The surface this nanobody covers on putative thioredoxin 2 from Streptomyces coelicolor is a largely hydrophobic patch, formed by helices and neighbouring beta strands and bordered by polar and charged side chains.

The target sequence: MTSTVELTKENFDQTVTDNEFVLIDFWAEWCGPCKQFGPVYEKAAEANPDLVFGKVDTEAQPELAQAFGISSIPTLMIVREQVAVFAQPGALPEAALTDVIGQARKLDMDEVRKAVAEQQAQAGQNGQEGQEGQ

The starting nanobody: QVQLVETGGGSVQAGDSLTLSCAASERIDSFLPMGWYRQVPGKEREPVAALITKIVFTNYADSVEGRFTISRDNAKNTMYLRMSSLKPEDTAVYYCAAGRPGSDSGGYDYWGQGTQVTVSS

Predicted starting complex, target first:
């Protein structure tokens, strides 16, 4: 049984809409560090069956890679409750991936959604900043 | 046929702020990516900022991170680029762009006409 799922331009929207916690490994077959990260990612998927571990093959899905601005692989992204809360290039060792997952689980998503809503309200003032930093 | 229209460009002084708008003729949640590009004459268009419409995700070029903010208002079918702490190096024609899932163009199928931003010392 494969614990990871292939993400494509066809299923991406549904996957992130239907699931509250989705990880994404952007990878390619030619990428040595990606092949080293793959087993670490698969092991994490087995250890966290409550989470969706997606993989985007950037050679097969160039549109997704471009849409996310992927300039180096591997890149790990975490989407919680339709918010991208983590994005980092580079292969992670097992301990680091475990820590990142743990930190993502501990996020106060009410605080995160509040921050997002405040930012969106600023932008929606017809190009006027409501409360801006410098 | 989808149309994207940029407004809000102009001439400003270094250190000023400016907000660009991109009005879409369709619901922006029907696109997968949307973003801003810029072009200096004689150079290729370069990405500035992008978002994914179905999630909260933004991506910025290193040269603008911390100074520019991309956002959207789905009710108004409008995407924004708030540019603060502007530098002369930000002088360019700014384009908004959008794409649909399944596009063969690698993410962006639709482009606006561009709006000029000029930043003086």
């Amino acid at each position: 049984m494969t614990s990871t799922v292939e993400l494509t331009k066809e299923n991406f929207d549904q996957t992130v809409t239907d699931n509250e916690f989705v990880l994404i490994d952007f990878w390619a077959e030619w990428c040595g560090p990606c092949k080293q990260f793959g087993p670490v990612y698969e092991k994490a998927a087995e250890a966290n069956p409550d989470l969706v571990f997606g993989k985007v093959d950037t050679e097969a899905q160039p549109e997704l890679a471009q849409a996310f601005g992927i300039s180096s692989i591997p890149t790990l992204m975490i989407v919680r409750e339709q918010v991208a809360v983590f994005a980092q290039p580079g292969a992670l060792p097992e301990a680091a991936l475990t820590d990142v997952i743990g930190q993502a689980r501990k996020l106060d998503m009410d605080e995160v959604r509040k921050a997002v809503a405040e930012q969106q309200a600023q932008a929606g003032q017809n190009g006027q900043e409501g409360q801006e930093g410098q | 046929q989808v149309q994207l229209v940029e407004t809000g460009g102009g001439s400003v002084q270094a250190g000023d702020s400016l907000t660009l708008s991109c009005a879409a003729s369709e619901r922006i949640d029907s696109f997968l990516p949307m973003g801003w590009y810029r072009q200096v004459p004689g150079k290729e268009r370069e990405p500035v900022a992008a978002l994914i419409t179905k999630i909260v995700f933004t991506n910025y070029a290193d040269s603008v991170e911390g100074r520019f903010t991309i956002s959207r208002d789905n009710a108004k079918n409008t995407m924004y680029l708030r540019m603060s702490s502007l530098k002369p190096e930000d002088t360019a024609v700014y384009y908004c762009a959008a794409g649909r899932p399944g596009s063969d163009s690698g993410g962006y199928d639709y482009w606006g006409q561009g709006t000029q931003v000029t930043v003086s010392s």

Every structure and binding outcome here comes from a computed prediction, not a measurement. Residues are numbered sequentially along each chain, without an antibody numbering scheme.

At the start, the binder's CDR2 loop supplies much of the interface. Its Ile52, Ile55 and Phe57 gather around target Phe68, while its Val56 forms backbone hydrogen bonds with target Gln82 and Ala84. CDR1 rests on target Phe12 and Ala67, and CDR3 lies beside target Glu63 and Gln66. Each candidate is made from the best design so far, called the template.

Under T53V, the predicted affinity of the binder rises. Neither threonine nor valine at this CDR2 position keeps a steady hold on the target, so the contacts do not explain the gain. The change, which swaps a hydroxyl for a methyl group, enters the template.

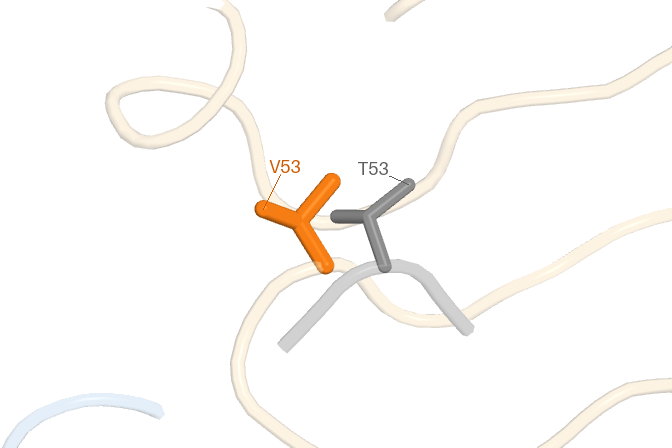
T53V has no target residue near enough to draw; close-ups show the old side chain in gray, the new in orange and target residues in blue. Dashes in these pictures mark polar contacts in a single prediction; the text goes by what most predictions agree on, which may be fewer bonds.

The binder bearing V56M is predicted to stick far worse than the template. Methionine in this CDR2 position still leans on target Val83 and Val116 and keeps the backbone bond to Gln82, but the bond to Ala84 disappears. Beta-branched valine favors an extended backbone, which may help it pair with the target's strand. Val56 stays.

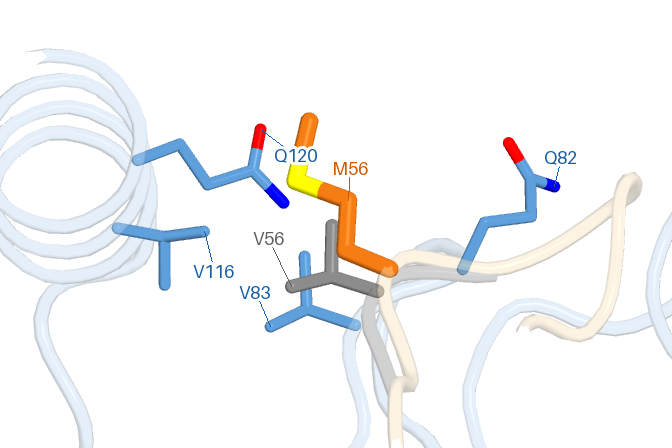
V56M with target Gln82, Val83, Val116 and Gln120.

The G107V candidate binds better in the model. Glycine in CDR3 only grazes target Glu63 and Gln66, whereas valine settles against both, and the binder shifts position. Even polar side chains have carbon stretches that a small hydrophobic group can cover, a plausible source of the gain. The template takes on Val107.

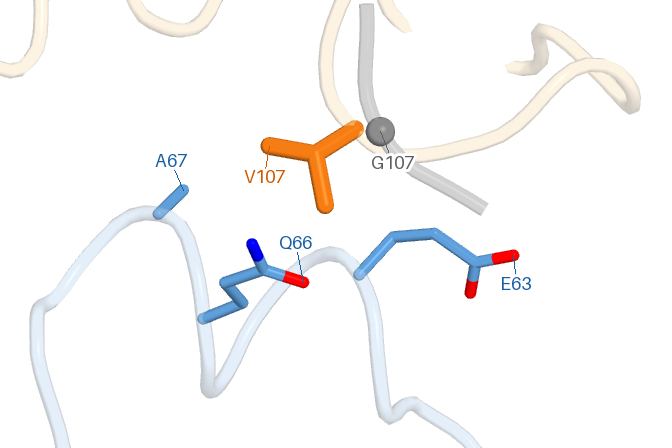
G107V with target Glu63, Gln66 and Ala67.

For L32F, the computed call is weaker binding than the template. Leucine in CDR1 touches target Lys9 and Phe12, while phenylalanine meets Phe12, Asp13 and Leu64. The binder moves, and its Ile52 loses touch with target Phe12. In these surroundings the larger ring apparently does not repay the rearrangement, and the change is set aside.

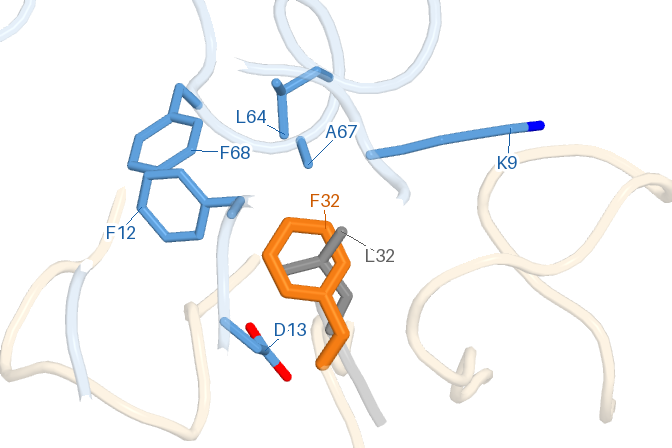
L32F with target Lys9, Phe12, Asp13, Leu64, Ala67 and Phe68.

The thing to know about I52F is that it greatly weakens the predicted interaction. Isoleucine in CDR2 nestles against target Phe12, Ala67 and Phe68; with phenylalanine, the binder cannot be placed reliably. A rigid ring may be too bulky for this central spot, so Ile52 remains.

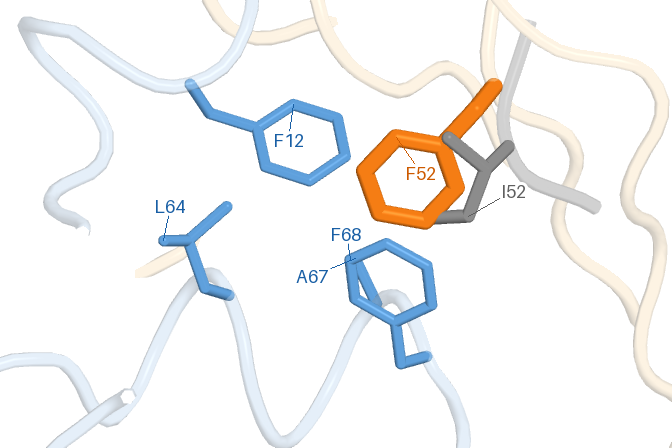
I52F with target Phe12, Leu64, Ala67 and Phe68.

The modelled interaction of the I55D candidate loses a great deal of strength against the template. This CDR2 isoleucine lies among target Val16, Phe68, Val79 and Gln82, and aspartate leaves no trustworthy binding arrangement. The likely cost is burying a negative charge in a mostly oily site. The template keeps Ile55.

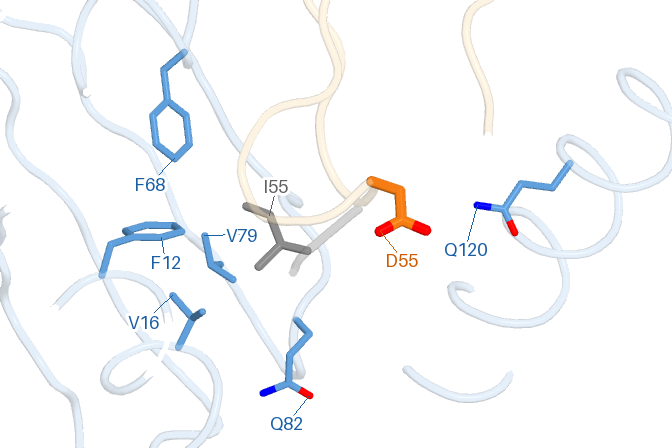
I55D, laid onto the earlier design's pose, with target Phe12, Val16, Phe68, Val79 and Gln82.

With P33V, the computed affinity moves upward. Proline and valine at this CDR1 position both rest on target Ala67, so the contacts offer no clear explanation. Releasing proline's backbone constraint may let the loop settle more comfortably, provided the replacement fits. Val33 is carried forward.

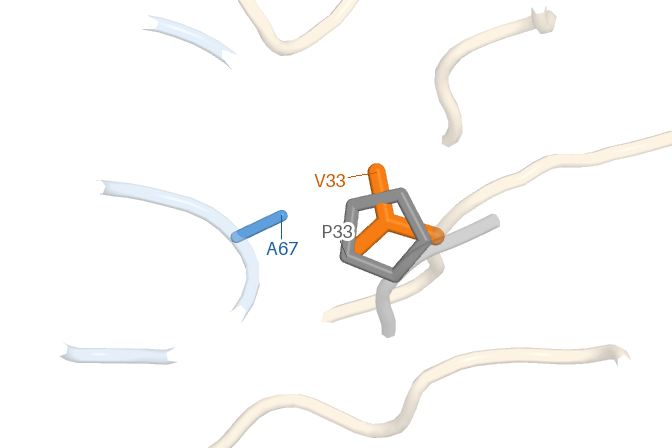
P33V beside target Ala67.

A binder carrying V33I is expected to hold the target far less well than the template. Isoleucine still touches target Ala67, but the binder sits differently. Since the side chain grows by just one carbon, the result suggests there is little spare room against this helix. Valine stays.

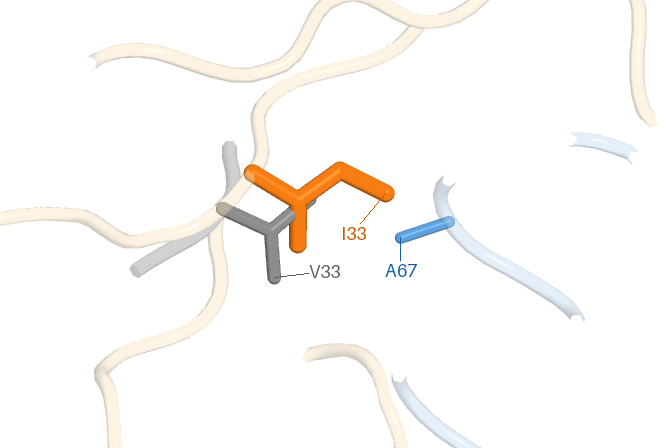
V33I beside target Ala67.

The L32F candidate, now made on the template containing Val33, is predicted to bind better. Here leucine touches target Lys9 and Leu64, and phenylalanine takes up a more hydrophobic seat on Phe12, Leu64 and Ala67. As the binder shifts, its Asn59 gains contact with target Phe68 and Gly69 and its Val107 with target Ala67, although its Ile52 again leaves Phe12.

Only P33V separates this candidate from the earlier L32F, so the ring's value depends on its neighbour, perhaps through the shape of CDR1. Phe32 joins the template.

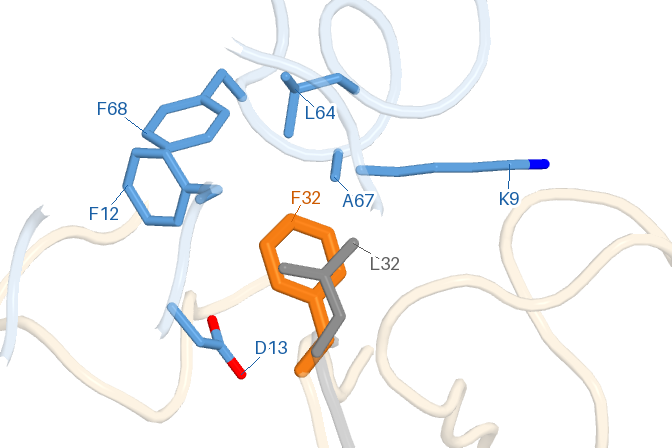
L32F on the Val33 template, with target Lys9, Phe12, Asp13, Leu64, Ala67 and Phe68.

For F57M, the prediction is much weaker binding than the template. The CDR2 phenylalanine spans target Phe68, Met77 and Ala84, while methionine no longer reaches Met77. A slim, flexible chain probably fills this hydrophobic space less fully than a broad ring. Phe57 is retained.

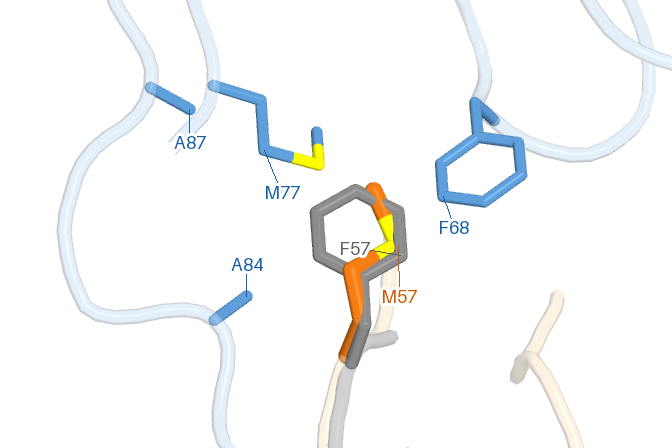
F57M with target Phe68, Met77, Ala84 and Ala87.

What matters about V107Y is that it sharply weakens the modelled interaction. Tyrosine in CDR3 keeps valine's contacts with target Glu63, Gln66 and Ala67 and even adds a hydrogen bond to the Ala67 backbone. Those contacts do not account for the loss, but the binder shifts, so the large ring may disturb the wider fit. Val107 stays.

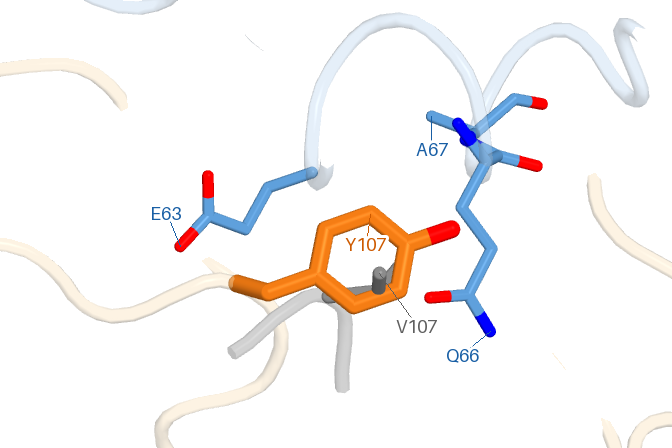
V107Y with target Glu63, Gln66 and Ala67.

The interaction computed for V56L loses strength against the template. Like methionine earlier, leucine preserves the packing with target Val83 and Val116 and the backbone bond to Gln82, but gives up the bond to Ala84. Neither replacement is beta-branched, which supports the idea that valine's shape helps align CDR2 with the strand. The change is dropped.

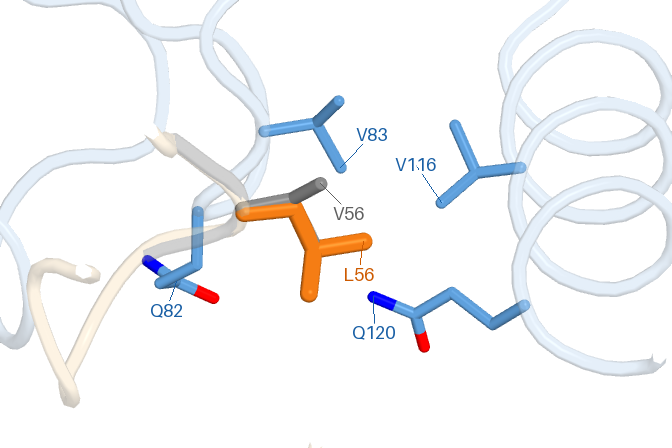
V56L with target Gln82, Val83, Val116 and Gln120.

Under G102F, predicted affinity falls. The CDR3 glycine bonds backbone to backbone with target Lys9, and phenylalanine exchanges this for packing against Glu10. Glycine's flexibility may be what permits the bond, and a ring beside an acidic residue seems poor compensation. Gly102 remains.

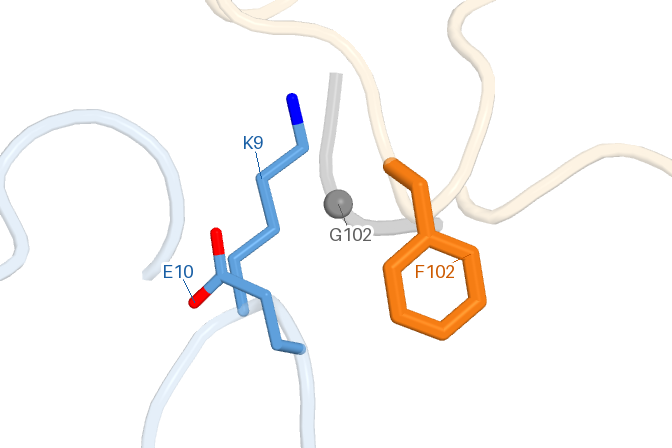
G102F with target Lys9 and Glu10.

The binder bearing N59K is expected to stick less well than the template. Asparagine in CDR2 hydrogen bonds to the backbone of target Ala67 and touches Phe68 and Gly69. Lysine keeps only the Gly69 contact, and the binder's framework Tyr37 also loses its hydrogen bond to target Gln66. The short amide seems better suited to this close approach than a long, charged chain, and Asn59 stays.

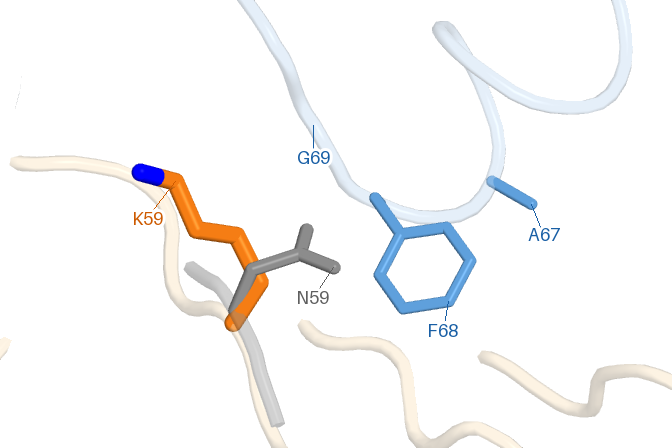
N59K with target Ala67, Phe68 and Gly69.

The G106H candidate is predicted to bind about as well as the template. Glycine in CDR3 just brushes target Glu63, while histidine makes a hydrogen bond through its backbone to target Lys9. The new bond brings no evident net benefit, and the template keeps Gly106.

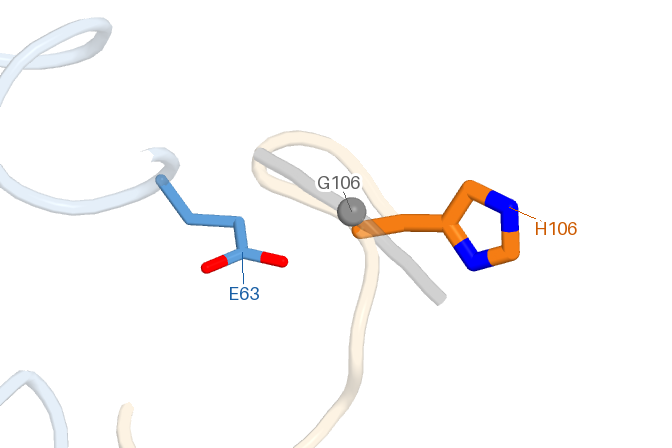
G106H beside target Glu63.

The best design overall combines T53V, G107V, P33V and L32F. It is predicted to bind far better than the starting nanobody, with a confidently modelled interface.

Its sequence: QVQLVETGGGSVQAGDSLTLSCAASERIDSFFVMGWYRQVPGKEREPVAALIVKIVFTNYADSVEGRFTISRDNAKNTMYLRMSSLKPEDTAVYYCAAGRPGSDSGVYDYWGQGTQVTVSS

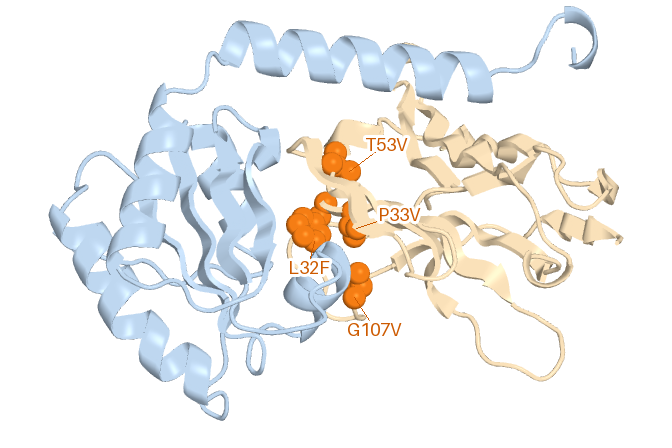
The whole final complex, with the target pale blue, the binder pale orange and side chains that differ from the start as orange spheres.

For this target, the predictions favor a binder anchored by a hydrophobic CDR2: branched aliphatic Ile52 and Ile55 and aromatic Phe57 around target Phe68, with Val56 pairing its backbone with target Gln82 and Ala84. Valine is also preferred to threonine at binder position 53, despite making no steady contact.

Around that core, they favor compact valines at binder positions 33 and 107, and phenylalanine at 32 once Val33 is present. The binder's Asn59 and Gly102 supply hydrogen bonds to the target backbone, while position 106 tolerates either glycine or histidine.

They argue against a negative charge at binder position 55, extra bulk at 33, 52, 102 or 107, longer chains at 56 or 59, and trading the ring at 57 for methionine. In these models, a hydrophobic side chain helps only when its size and shape suit both the target and its own neighbours.